The target was a nucleotide excision repair endonuclease from Verrucomicrobiota: MRSVQWWFWPHPRPLVDRFGPEFFRQLPAGPGIYLLCGPAEGVLYVGKAKNLRRRLSSYRVANPDRFPRRIIRLLCRVTRIEWDECADEAAAAYREEMLIAVLQPRFNSAGNVWPKRL

The starting design was a 71-residue helical minibinder: MKRKRRFIRFFRKYYRLFRKKGNIDLFIRILLRFLRRAAEGNPGGDPDDLAEALALFRAEVEEILKKRKKQ

Co-folded model of the target and the binder:
Amino acid sequence: MRSVQWWFWPHPRPLVDRFGPEFFRQLPAGPGIYLLCGPAEGVLYVGKAKNLRRRLSSYRVANPDRFPRRIIRLLCRVTRIEWDECADEAAAAYREEMLIAVLQPRFNSAGNVWPKRL
Amino acid sequence: MKRKRRFIRFFRKYYRLFRKKGNIDLFIRILLRFLRRAAEGNPGGDPDDLAEALALFRAEVEEILKKRKKQ
């Protein structure tokens, strides 16, 4: 064993620890919407993706270098994930808008910006 | 656009009701199923008025609640 590896604090992996790696493998690689849900408050966050598998897999490690502190707190609160594949990105955007408007998730408020892709 | 706003207001009312009763997971499942059916071009998938949307939603809720009581 190399001593350097024993000095690193592992980043939290709340989604992998809770759902297991197989959950992420079975996700579709197409566009869709997803809901990050907590135990008491229900829906914490609603999002959309061009590729559901890639987007949700990117949340497997709650890396503070990649995510704001608020998002790290969100990922640690998630106990359930709902998702639904859409026909295309436009359909995903529309359904995301409708879901946010209805559910008014706490973490979709202003200032809660996910890292931009590219 | 008026129908979109009425739809949102309608489902928000029921979301608050389900949240108060502790049935949020059930509401989410129903809402997702309804939106999926609307996207698939169901003849009643995007109803033209609020009364029709309410009837469809109430029927789905009642059916699901009956299954929960039996179990």

The site centred on a target helix that presented a nonpolar strip of Met98, Leu99, Ala101, Val102 and Leu103. Charged target residues bordered it, with Arg95 and Glu97 on the helix and Arg80 and Asp84 on a neighbouring strand. The binder laid its first and second helices against this surface. Structures and outcomes alike were computed, with nothing measured in a laboratory.

The first swap, Asp25Arg, reversed a charge on the binder's second helix, where the aspartate had formed a salt bridge with target Arg80. The variant was predicted to bind more tightly than the starting design and was carried forward. Arg25 made a backbone hydrogen bond with target Glu41 and lay against Arg80 despite their like charges. The longer side chain's reach may have outweighed the repulsion.

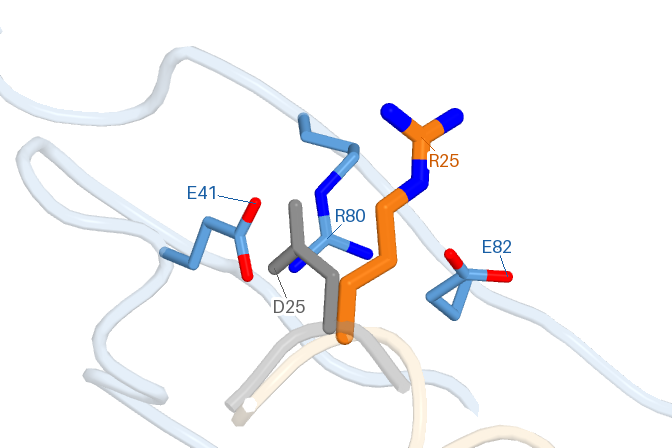
Asp25Arg, with the old side chain in gray, the new one in orange, and target Glu41, Arg80 and Glu82 in blue. In every panel, a dashed line is a polar contact in that particular model; the text goes by what most predictions agree on, which may be fewer bonds.

Arg12Met + Leu35Tyr altered both interface helices. Binder Arg12 had hydrogen-bonded to the backbone of target Ala101 and touched Val102 and Gln104, while binder Leu35 had rested on target Leu99. The pair made the design bind worse in the prediction and was dropped. Met12 kept only target Val102, and Tyr35 spread across target Arg95, Met98 and Leu99. The lost hydrogen bond was a plausible cost, but the two effects could not be separated.

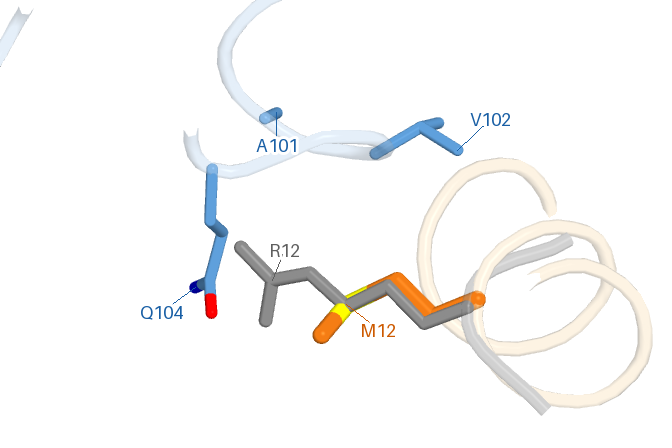
Arg12Met beside target Ala101, Val102 and Gln104.

Leu35Phe replaced only the binder leucine that sat on target Leu99. Following this swap, predicted binding was enhanced, and it was retained. The ring kept Leu99 and also reached target Arg95 and Met98, although binder Leu31 lost touch with target Val102. A broader, wholly nonpolar side chain probably covered this part of the helix more fully.

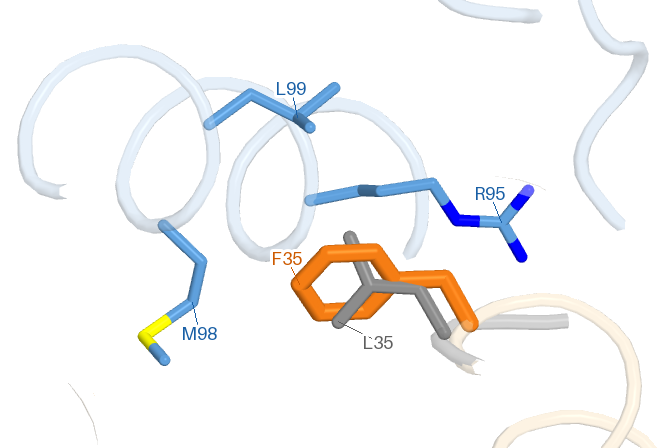
Leu35Phe with target Arg95, Met98 and Leu99.

Phe35Asp put a small acid in place of the ring spanning target Arg95, Met98 and Leu99. In the prediction, this form performed worse than the best design so far, so Phe35 stayed. Asp35 formed a salt bridge with Arg95 and still touched Leu99, but lost Met98. The ion pair apparently did not repay the lost packing and the cost of drawing a carboxylate out of water.

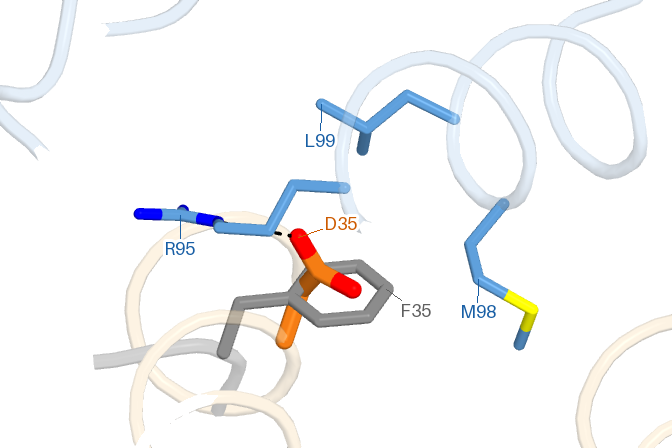
Phe35Asp with target Arg95, Met98 and Leu99.

Tyr15Phe removed the hydroxyl from a ring on the binder's first helix that touched target Leu103. Its computed binding was on a par with the best design so far, and it was not adopted. Phe15 met both Val102 and Leu103 of the target, so the ring seemed able to pack there with or without the hydroxyl.

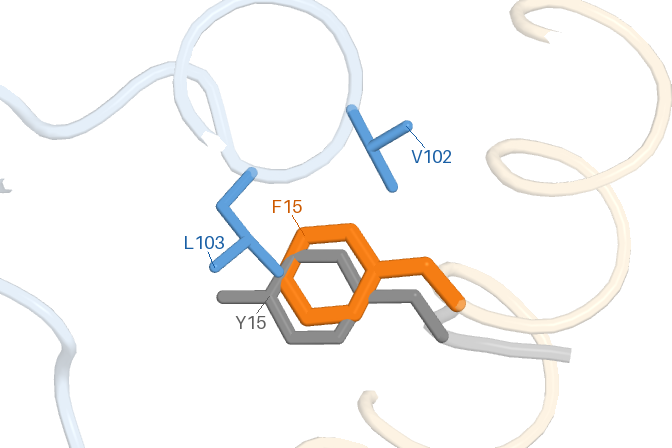
Tyr15Phe next to target Val102 and Leu103.

Phe35Tyr added a hydroxyl to the binder ring lying over target Arg95, Met98 and Leu99. The swap was predicted to make the design bind worse and was set aside. Tyr35 touched the same residues, so the contacts did not explain the decline. One possibility was that the hydroxyl gave up water without finding a hydrogen-bonding partner.

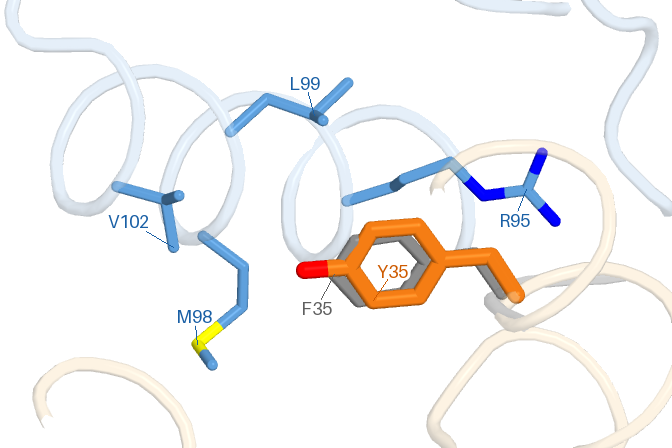
Phe35Tyr among target Arg95, Met98, Leu99 and Val102.

Phe35Glu exchanged the same ring, with its hold on target Arg95, Met98 and Leu99, for a longer acid. Following the swap, modelled binding was greatly reduced, and phenylalanine remained. Like aspartate, Glu35 paired with Arg95 and touched Leu99 but missed Met98. Binder Arg36 and Ala39 also came against target Arg95, yet charge again appeared a poor substitute for nonpolar coverage.

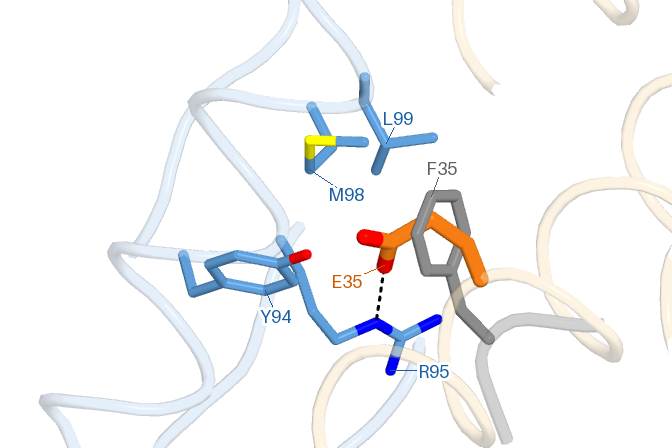
Phe35Glu among target Tyr94, Arg95, Met98 and Leu99.

Phe27Leu shrank a side chain on the binder's second helix that leaned on target Leu103. This form was predicted to perform far worse than the best design so far and was discarded. Leu27 made no lasting contact with the target, and binder Leu32 came away from target Leu99. The ring probably both reached a surface that leucine could not and helped seat the rest of its helix.

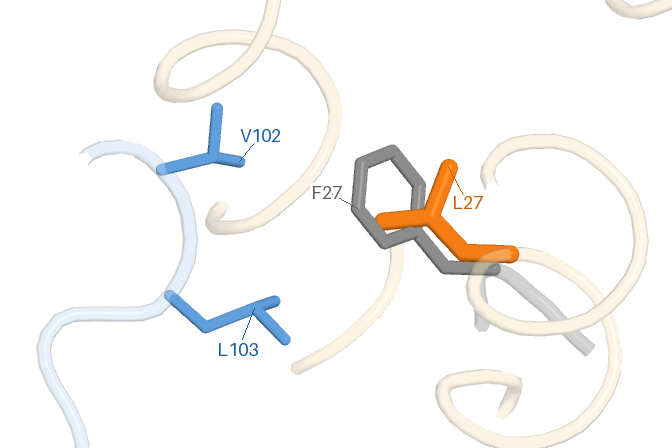
Phe27Leu near target Val102 and Leu103.

Arg12Phe + Arg25Trp turned two binder arginines into aromatics. Arg12 had bonded to the target's Ala101 backbone and touched Val102 and Gln104, while Arg25 had engaged target Glu41 and Arg80. The variant was expected to bind far more loosely than the best design so far and was not kept. On the target, Phe12 touched only Gln104, and Trp25 lay against Cys37, Gly42 and Arg80. Both positions lost their hydrogen bonds, a likely penalty, though neither swap could be blamed individually.

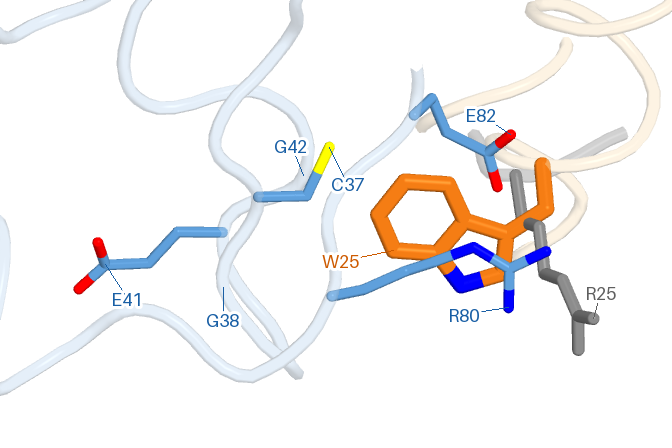
Arg25Trp with target Cys37, Glu41, Gly42, Arg80 and their neighbours.

Phe7Met + Ile30Leu changed a binder ring that only grazed target Met98 and a second-helix residue with no persistent target contact. Together the swaps made the design bind better in the prediction, and both were carried forward. Met7 settled against Met98, while Leu30 stayed off the target. Flexible methionine may have fitted more closely than the rigid ring, or leucine may have favoured the binder's helix, but neither was tested alone.

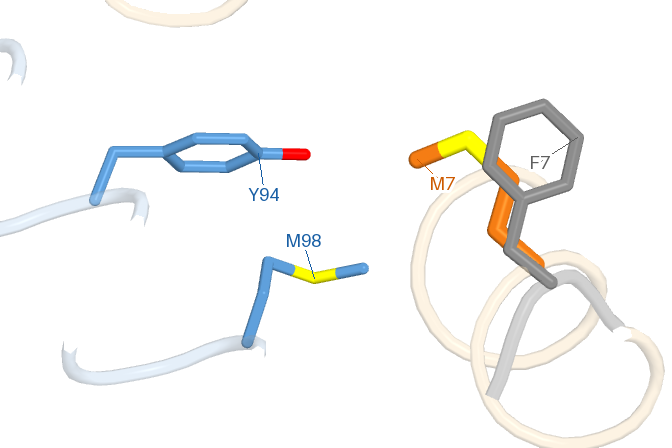
Phe7Met beside target Tyr94 and Met98.

Gly41Ile added a branched side chain where a binder loop brushed target Ala91 and Tyr94. Following the swap, predicted binding was essentially unaltered, and glycine stayed. Ile41 found no stable partner on the target, so its extra nonpolar surface presumably went unused.

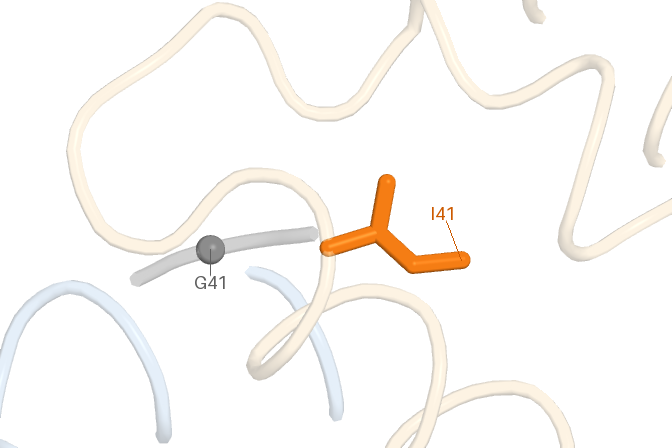
Gly41Ile, with the old binder laid onto the new pose and no target residue close enough to draw.

Lys66Glu reversed a charge on the binder's third helix, at a position that had no regular contact with the target. In the prediction, this form performed on a par with the best design so far and was not taken up. Glu66 likewise stayed out of the interface, which probably explained why the charge mattered so little.

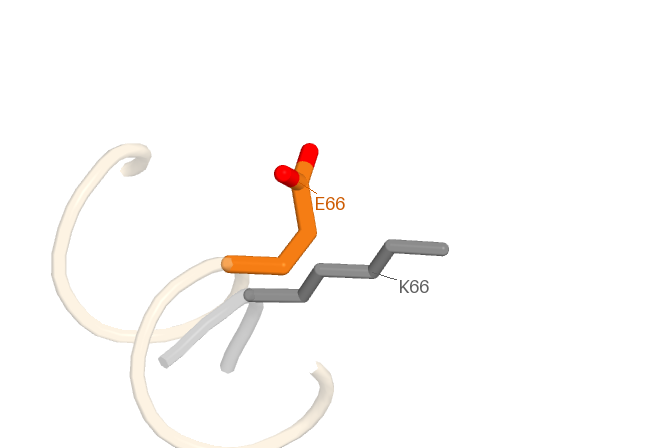
Lys66Glu, with no target residue near enough to be shown.

Ala39Glu placed an acid at a binder loop position that had not consistently touched the target. The variant was computed to bind about as tightly as the best design so far, and alanine was retained. Glu39 did form a salt bridge with target Arg95. Ion pairs at an interface's rim compete with water, which may have left little net gain.

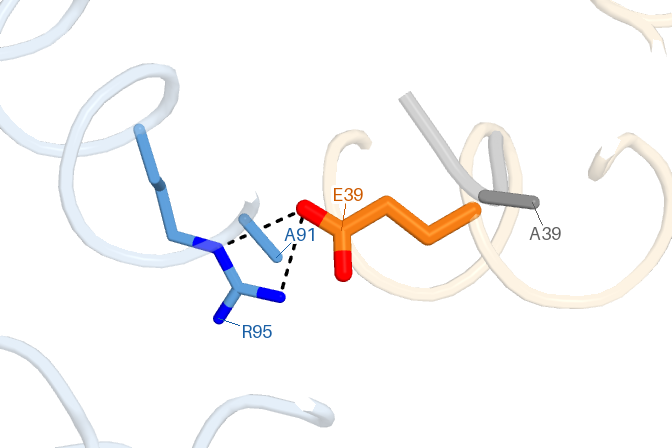
Ala39Glu near target Ala91 and Arg95.

Lys4Arg changed a residue on the binder's first helix that formed a salt bridge with target Glu97 and lay along Met98. The swap made no appreciable difference to predicted binding and was left out. Arg4 preserved both interactions, suggesting that either long, positively charged side chain could serve.

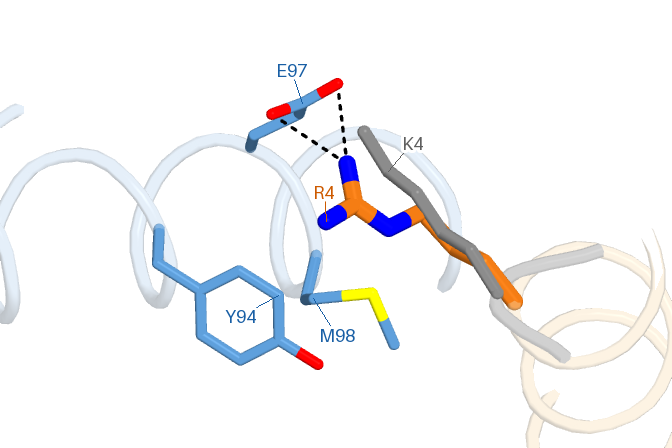
Lys4Arg with target Tyr94, Glu97 and Met98.

Lys4Ala + Phe35Tyr shortened the binder's partner for target Glu97 and Met98 and added a hydroxyl to the ring over target Arg95, Met98 and Leu99. Following these swaps, predicted binding was sharply reduced, and neither was kept. Ala4 lost the salt bridge and scarcely reached Met98, whereas Tyr35 held the ring's contacts. Phe35Tyr alone had cost less, hinting that Lys4 mattered, although that comparison came from an earlier design.

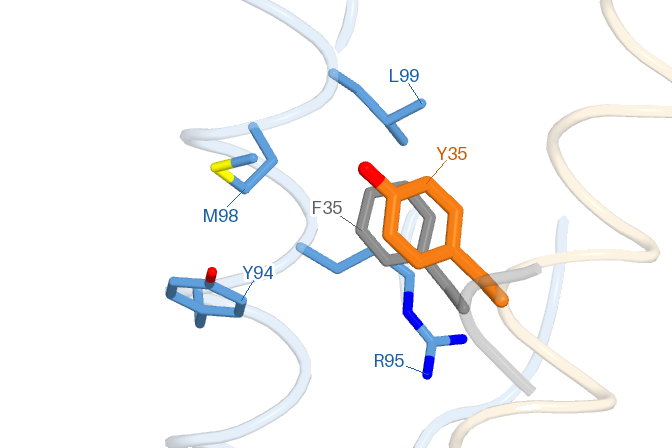
Phe35Tyr beside target Tyr94, Arg95, Met98 and Leu99.

Ile28Thr + Ala39Glu joined the loop swap, at an alanine clear of the target, to a change in the binder isoleucine that rested on the target's Leu35 and Val43. This form was predicted to perform about as well as the best design so far and was not adopted. Thr28 only skimmed those residues and target Leu103. Glu39 paired with target Arg95, touched Cys86 and hydrogen-bonded to the Ala87 backbone. Its gains may have offset looser packing at position 28, or both changes may have mattered little.

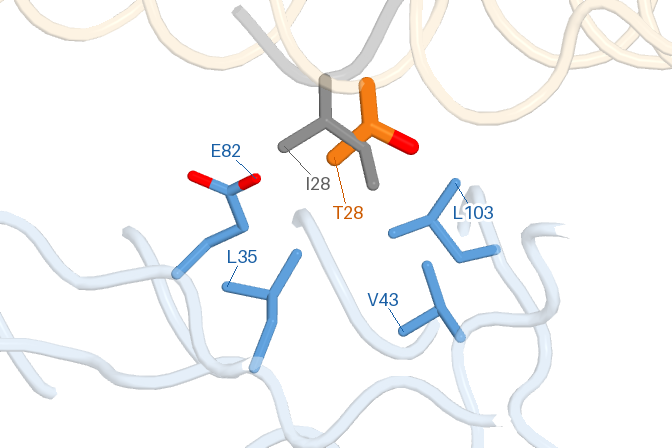
Ile28Thr among target Leu35, Val43, Glu82 and Leu103.

The best design overall carried Phe7Met + Asp25Arg + Ile30Leu + Leu35Phe and was predicted to bind far better than the start: MKRKRRMIRFFRKYYRLFRKKGNIRLFIRLLLRFFRRAAEGNPGGDPDDLAEALALFRAEVEEILKKRKKQ

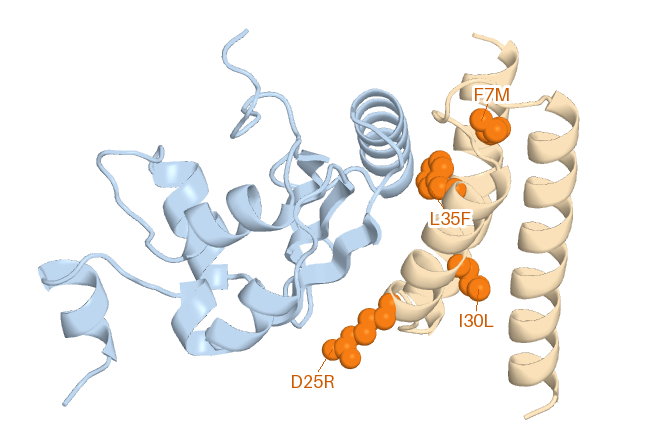
The final complex, with the target in pale blue, the binder in pale orange and the side chains that differ from the start as orange spheres.

The predictions favoured a binder that covered the target's strip from Met98 to Leu103 with nonpolar side chains. Phenylalanine was the best residue tried at binder positions 27 and 35, and Met7 was favoured in company with Leu30. Either tyrosine or phenylalanine served at position 15. Binder Ile8, Phe11, Leu31 and Leu32 completed the nonpolar face but were never varied.

Around that face, the favoured designs kept long, basic side chains: lysine or arginine at binder position 4 for target Glu97, and arginine at position 25 near target Glu41 and Arg80. They also kept binder Arg12 on the target's Ala101 backbone and binder Arg36 on target Asp84, although the former was changed only in pairs and the latter not at all. Single swaps at binder positions 39, 41 and 66 offered no clear gain. Above all, the predictions argued against shrinking Phe27 to leucine and against placing a hydroxyl or an acid at binder position 35, even when the acid gained a salt bridge.